A minibinder against a MarR family regulator

An arginine sits in a loop of our target, amid a run of charged residues and alongside a mostly helical surface. The protein is a MarR family transcriptional regulator from Desulfovibrionaceae, and we bring to it a minibinder of 86 residues. Every structure and every change in binding here comes from computation, not measurement.

Here is the target: MDRIGLMSEQWSKERPELESESMEIYGRLMIANKFAEKAMGAFLKSHGLINPEFDVLAVLRRAGDPYKLSVGELCEAALLTSGAMTNRIDKLVKKGLVDREINTDDRRGVHVVLTAEGFDLIDSIIHERFEVADKFIRCLSADDRKSLNGILKKLLSYYE

And here is the starting binder: MSDLANLPPEVQQKVKAIAKNYFAQKDKYDGDDEALERFFNEAVRQLKQVAREYGVTDEDGNPFLSDKATDTAMMDFLYIIKDALQ

Folding the sequences together gives this model.
Amino acid sequence: MDRIGLMSEQWSKERPELESESMEIYGRLMIANKFAEKAMGAFLKSHGLINPEFDVLAVLRRAGDPYKLSVGELCEAALLTSGAMTNRIDKLVKKGLVDREINTDDRRGVHVVLTAEGFDLIDSIIHERFEVADKFIRCLSADDRKSLNGILKKLLSYYE
Amino acid sequence: MSDLANLPPEVQQKVKAIAKNYFAQKDKYDGDDEALERFFNEAVRQLKQVAREYGVTDEDGNPFLSDKATDTAMMDFLYIIKDALQ
Repeated sequence: MDRIGLMSEQWSKERPELESESMEIYGRLMIANKFAEKAMGAFLKSHGLINPEFDVLAVLRRAGDPYKLSVGELCEAALLTSGAMTNRIDKLVKKGLVDREINTDDRRGVHVVLTAEGFDLIDSIIHERFEVADKFIRCLSADDRKSLNGILKKLLSYYE
Repeated sequence: MSDLANLPPEVQQKVKAIAKNYFAQKDKYDGDDEALERFFNEAVRQLKQVAREYGVTDEDGNPFLSDKATDTAMMDFLYIIKDALQ
């Protein structure tokens, strides 16, 4: 019996009228996310990154040559607020993984571009990131993975 | 940085001070995006006050600083000022 199962058993004893299914699902989702974040965080830390920094690099890499986006485009793609994004960009610049381009001829716009080092880093670790995700769900059968992904898509479409 | 350099010296000094303070202190909010956003919003408020006080526009009469500027535009302006401070 897992921690959520124990919690449900305890509440059933103290307040037998309470329906536990929704709290069991909610609690297991929160715990699963905690372990997923821990696994991904450890992987990224070993490469000198945190999740939000990786997300910026990944967005730039996926944008295609020249791997350059405006700060506004980055905020939208990475789902970050303006203040959070400025902090991420500053940290990545200090690490030599991105540069700012301020085009004086354009008068407007700050763009962020992958450096050669940033490109090489994201390309060298992207396969390993997919392996971390695969390892996280390795205990599930192919059928279970498909069902779970479908259920999560359904739940997210309600709130997104 | 022609648009910043075209501002009156008093305005340049004020916006540089605001940006300097923001970039010097924002890292203390690492790990707290909500607090960082509040700190960013305070810098934006100060920049908008300068815009209201001095009526700042670019060479073409377009607002370079505006009390209606988006967060993205204010972020771009902070980076432009930061670059000019270096």

Our arginine is the target's Arg107. Each trial makes one mutation in the binder and is compared with the working design, the best we have so far.

We begin in the binder's second helix with Glu37→Leu. The glutamate rests against the target's Thr81 and hydrogen bonds to it and to the backbone of Gly83. Put simply, the mutation is predicted to make this binder stick less tightly. No reliable bound structure emerges, probably because leucine cannot accept those hydrogen bonds. We keep the glutamate.

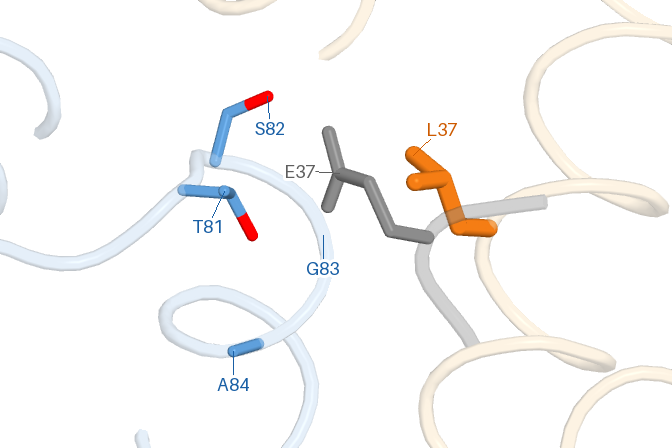
Glu37→Leu beside the target's Thr81, Ser82, Gly83 and Ala84, with the old side chain gray, the new one orange and target residues blue. In every panel, a dashed line is a polar contact in that particular model; the description keeps to bonds found in a majority of the models.

Next is Asp60→Glu, at a binder loop position with no lasting target contact. Under this mutation, predicted binding is essentially unaffected. Glutamate finds no partner either, so the working design stands.

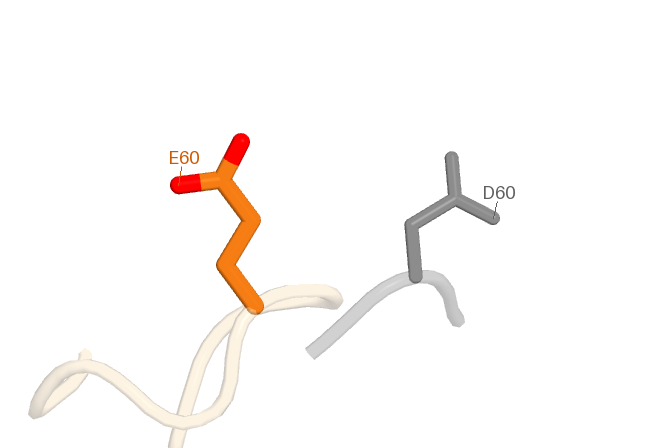
Asp60→Glu, with the old binder laid onto the new pose and no target residue near enough to draw.

Asp60→Phe puts a ring in place of that same unengaged aspartate. This variant is expected to bind on par with the working design. The ring makes no regular contact, and elsewhere the binder's Asp27 loses its salt bridge to the target's Lys94 at no evident cost. Position 60 seems tolerant, and we leave it alone.

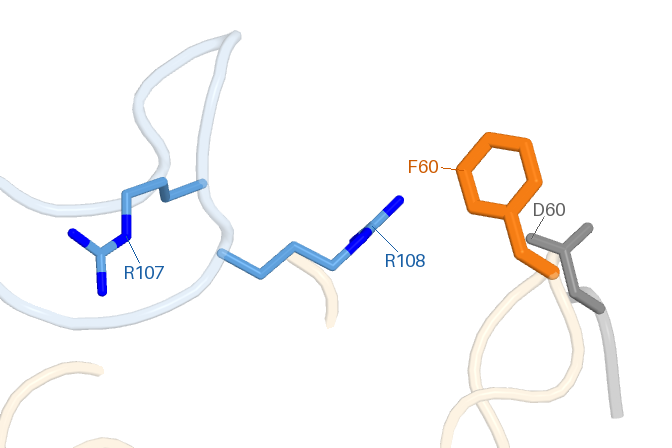
Asp60→Phe with the target's Arg107 and Arg108.

Near the binder's amino terminus we try Asp3→Glu. The aspartate lies against the target's Arg107 and forms a salt bridge with it. Applied to the working design, the mutation is computed to be about neutral. Glutamate has no consistent contact, which suggests that the bridge contributes little. Aspartate stays.

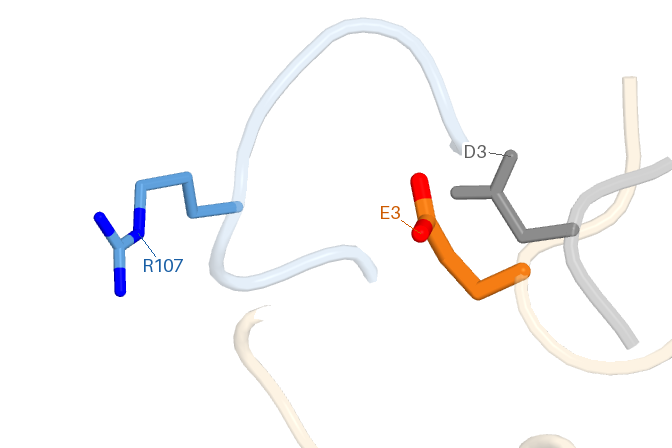
Asp3→Glu with the target's Arg107.

In the binder's third helix we make Tyr79→Leu. The tyrosine touches the target's Thr86, Ile89, Arg100 and Val110, and hydrogen bonds to Arg100 and the Thr86 backbone. Tyr79→Leu improves predicted binding. Leucine keeps contact with Ile89, Arg100 and Val110, while the binder's Phe23 settles against the target's Asp90. This patch may prefer a purely hydrophobic side chain to one with a hydroxyl. Leu79 joins the working design.

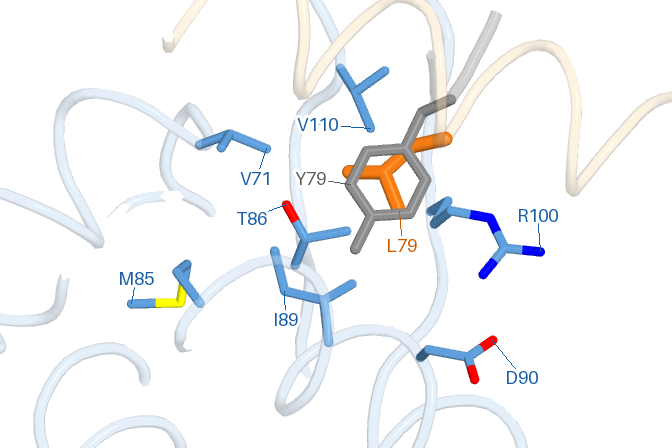
Tyr79→Leu among the target's Val71, Met85, Thr86, Ile89, Asp90, Arg100 and Val110.

Now take Lys26→Val in the binder's first helix. The lysine hydrogen bonds to the target's Asn87 and pairs with Asp90, but also lies near the like charges of Lys91 and Lys94. Put simply, we expect the binder to stick much as before. Valine touches only Asn87, so perhaps lost attraction and relieved repulsion cancel. We retain lysine.

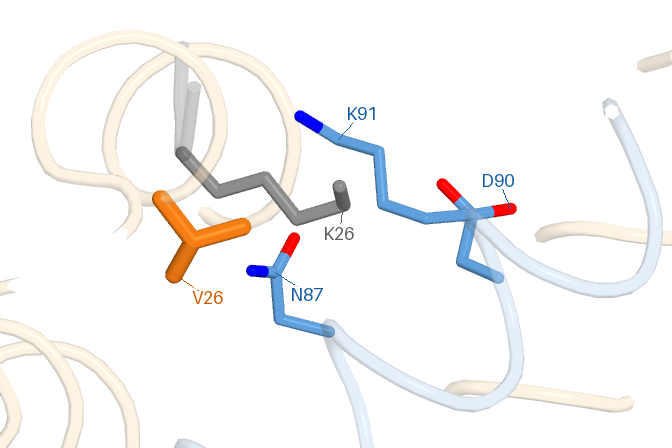
Lys26→Val with the target's Asn87, Asp90 and Lys91.

Phe40→Ser replaces a ring in the binder's second helix that lies over the target's Ser82 and Gly83. Under this mutation, modelled binding is worse. Serine only grazes Gly83, and the binder's Tyr22 and Met75 lose contact with the target's Thr86 and Val71, respectively. Glycine leaves a surface that probably needs a broad side chain to cover it. Phenylalanine stays.

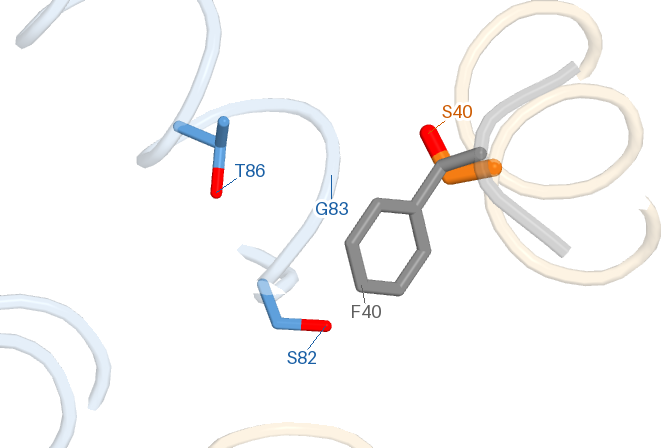
Phe40→Ser with the target's Ser82, Gly83 and Thr86.

One turn away we try Leu36→Val, where the leucine leans on the target's Asn87. The variant is expected to bind far more weakly than the working design, and it has no dependable pose. Valine is shorter and less suited to a helix, so it may fall short of the target or disturb the binder's fold. We keep leucine.

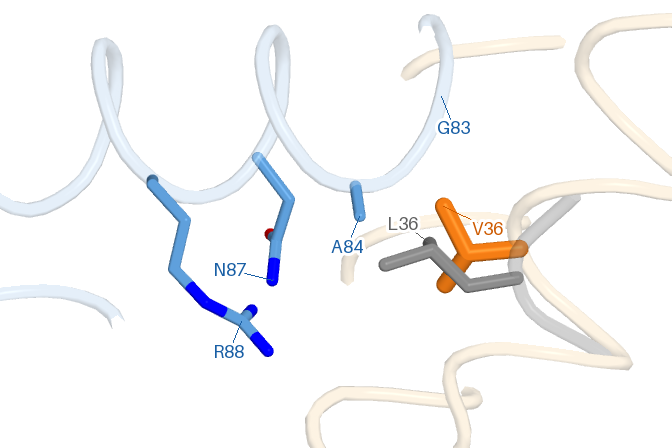
Leu36→Val with the target's Gly83, Ala84, Asn87 and Arg88.

Back in the third helix, Ile80→Phe changes a residue nestled against the target's Ile102 and Val110. Applied to the working design, it disfavors binding in the prediction. The complex cannot be placed with confidence, possibly because the ring is too bulky for this spot. Isoleucine remains.

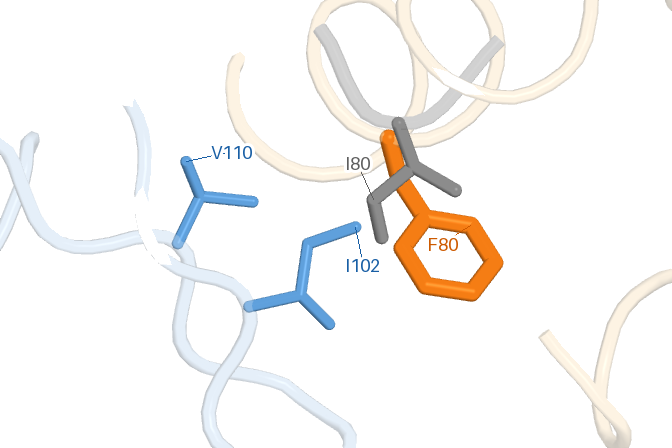
Ile80→Phe with the target's Ile102 and Val110.

Tyr22→Arg alters a first-helix residue that rests on the target's Thr86. The mutation sharply weakens predicted binding and leaves no trustworthy pose. A flexible, charged side chain is probably a poor substitute for a ring, especially facing a helix rich in positive charge. We hold on to tyrosine.

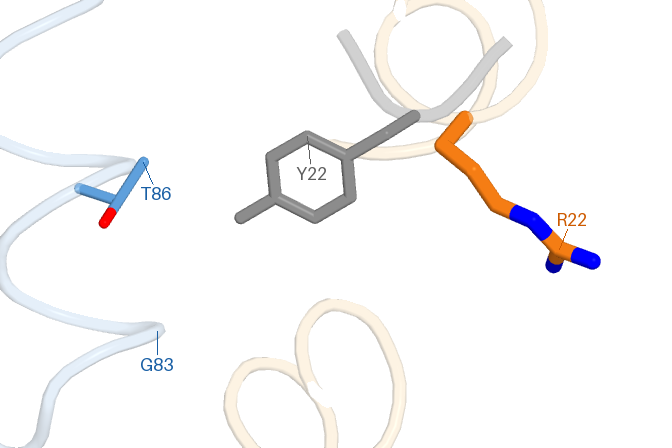
Tyr22→Arg, laid onto the earlier design's pose, with the target's Gly83 and Thr86.

We return to the amino terminus for Asp3→Ser. In the current working design, this aspartate has no persistent target contact. Put simply, the mutation is predicted to make the binder stick more tightly. Serine hydrogen bonds to the target's Asp106 through both side chain and backbone. The binder's Pro63 and Phe64 also come to rest on Arg107, with Phe64 reaching Asp106. A small, neutral donor can plausibly approach an acid that would repel aspartate or glutamate. We carry Ser3 forward.

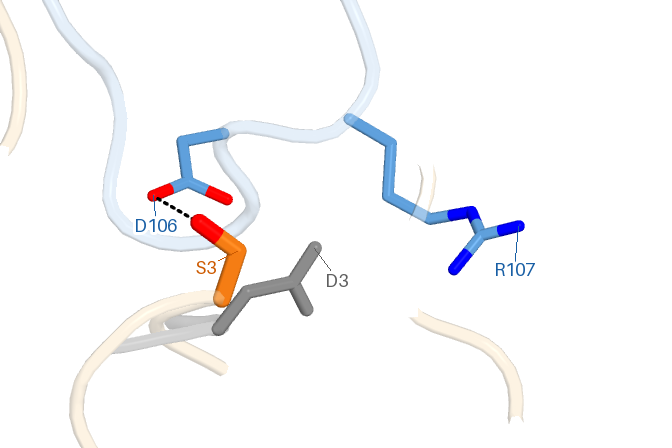
Asp3→Ser with the target's Asp106 and Arg107.

Next comes Asp27→Ile, at a first-helix position that now forms a salt bridge with the target's Lys91. Under this mutation, computed binding is much worse, and no convincing pose is found. Isoleucine presumably leaves the target's lysines here short of a countercharge. Aspartate stays.

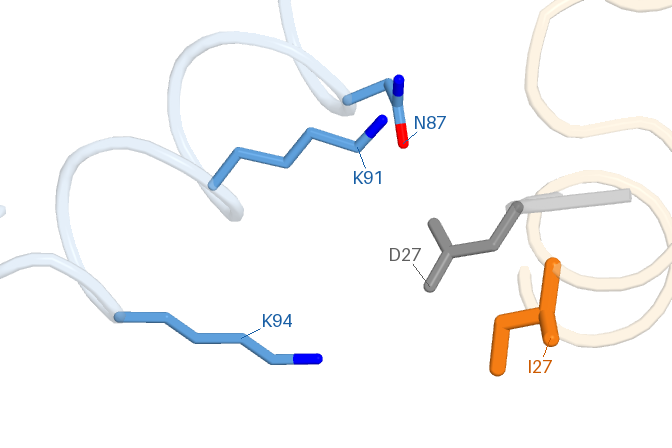
Asp27→Ile with the target's Asn87, Lys91 and Lys94.

Lys82→Arg changes a third-helix residue that pairs with the target's Asp90 and sits near Lys94. This variant is predicted to show weaker binding than the working design. Arginine keeps the salt bridge but lies close to the target's Arg100. Elsewhere, the binder's Phe23 leaves the target's Thr86 and Asp90, and its Met1 loses a backbone hydrogen bond to the target's Thr104. The larger group may unsettle the fit, so we keep lysine.

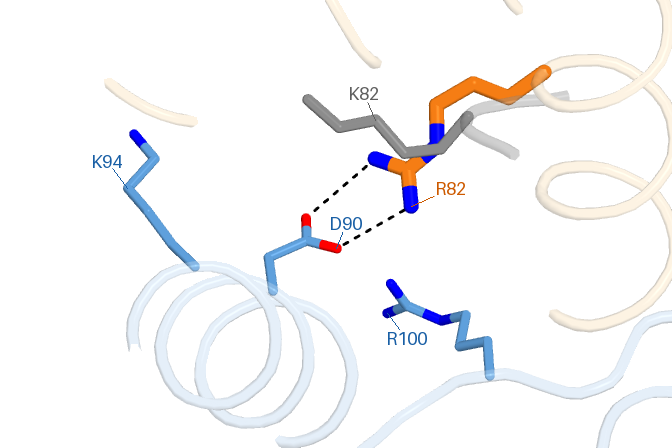
Lys82→Arg with the target's Asp90, Lys94 and Arg100.

With Leu79→Phe we revisit the binder residue touching the target's Ile89, Arg100 and Val110. Applied to the working design, the mutation is predicted to favor binding. Phenylalanine keeps those partners and adds Val71 and Thr86, while the binder's Glu37 gains a hydrogen bond to the target's Ser82 backbone. The ring seems to fill the patch better than leucine without bringing back tyrosine's hydroxyl. Phe79 enters the working design.

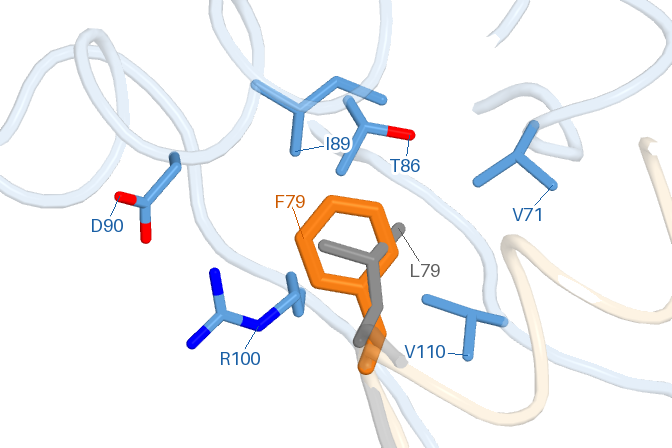
Leu79→Phe among the target's Val71, Thr86, Ile89, Asp90, Arg100 and Val110.

Lys26→Leu again replaces the lysine that bonds to the target's Asn87 and Asp90, close to Lys94. The mutation has little effect on predicted binding. Leucine touches Asn87 and Asp90 without the polar bonds. As with valine, the charge appears dispensable, but nothing is gained and lysine remains.

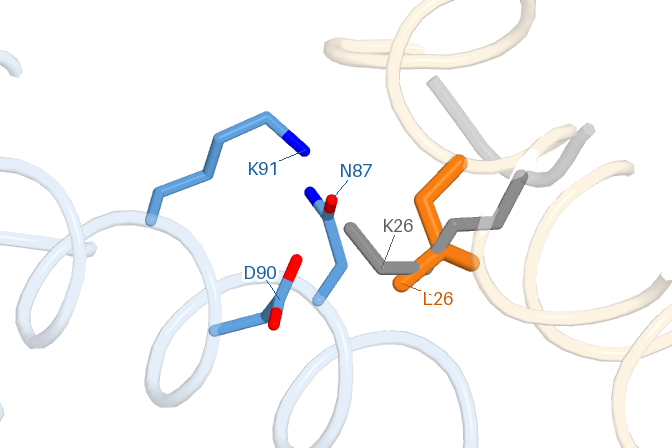
Lys26→Leu with the target's Asn87, Asp90 and Lys91.

Consider Met75→Phe in the binder's third helix, where methionine fits among the target's Val71, Cys75, Ser82 and Met85. Put simply, we expect this binder to stick far less tightly. The ring keeps Val71 and Met85 but trades Cys75 and Ser82 for Thr86 and Ile89, and the binder's Met1 and Phe23 lose contacts. A rigid ring probably cannot follow the space that methionine bends into. We keep methionine.

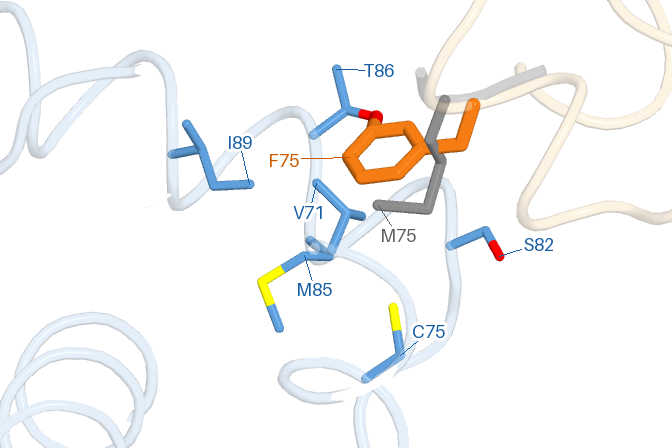
Met75→Phe among the target's Val71, Cys75, Ser82, Met85, Thr86 and Ile89.

Gln49→Glu changes a second-helix residue with no regular target contact. Under this mutation, modelled binding is about the same. The new charge finds no partner, and glutamine stays.

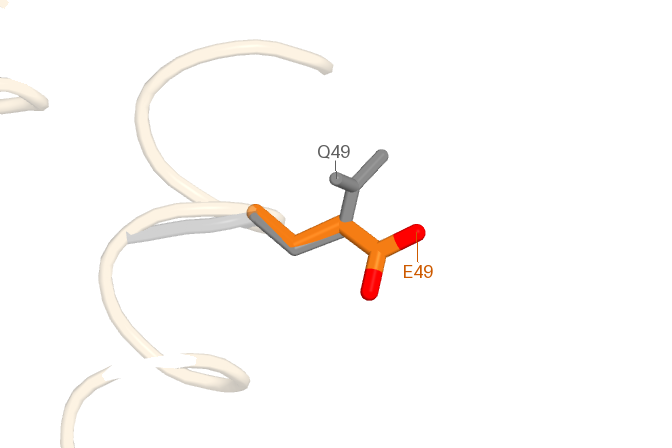
Gln49→Glu, with no target residue near enough to draw.

The best design overall is therefore the start with Asp3→Ser + Tyr79→Phe. It has a confidently modelled interface and is predicted to bind far better than the starting binder.

Here is its sequence: MSSLANLPPEVQQKVKAIAKNYFAQKDKYDGDDEALERFFNEAVRQLKQVAREYGVTDEDGNPFLSDKATDTAMMDFLFIIKDALQ

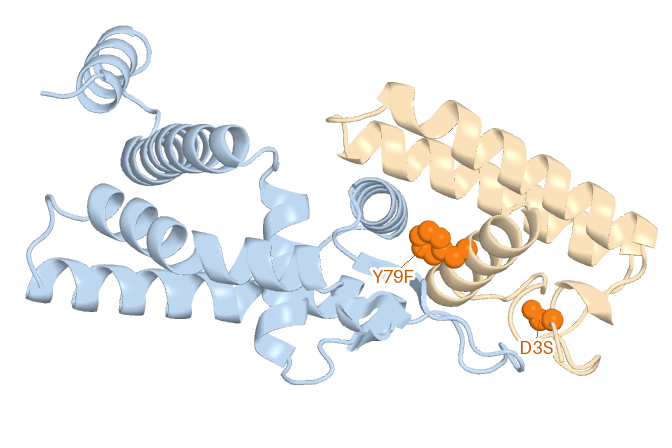
The final complex, with the target pale blue, the binder pale orange and the side chains that differ from the start as orange spheres.

So what does this target want? The predictions favor a hydrophobic center, with phenylalanine at binder position 79 against the target's Val71, Ile89 and Val110, flanked by a flexible methionine at binder position 75 and an isoleucine at 80. Along the target's helix from Ser82 to Asn87, they favor the binder's Tyr22, Leu36 and Phe40.

At the polar edges, they favor glutamate at binder position 37 for the target's Thr81 and nearby backbone, aspartate at 27 for its Lys91 and Lys94, lysine at 82 for its Asp90, and a small neutral donor at 3 for its Asp106. Binder positions 26, 49 and 60 tolerate what we tried. The predictions warn against rings at binder positions 75 and 80, smaller side chains at 36 and 40, arginine at 22 or 82, and hydrophobic replacements for the acids at 27 and 37.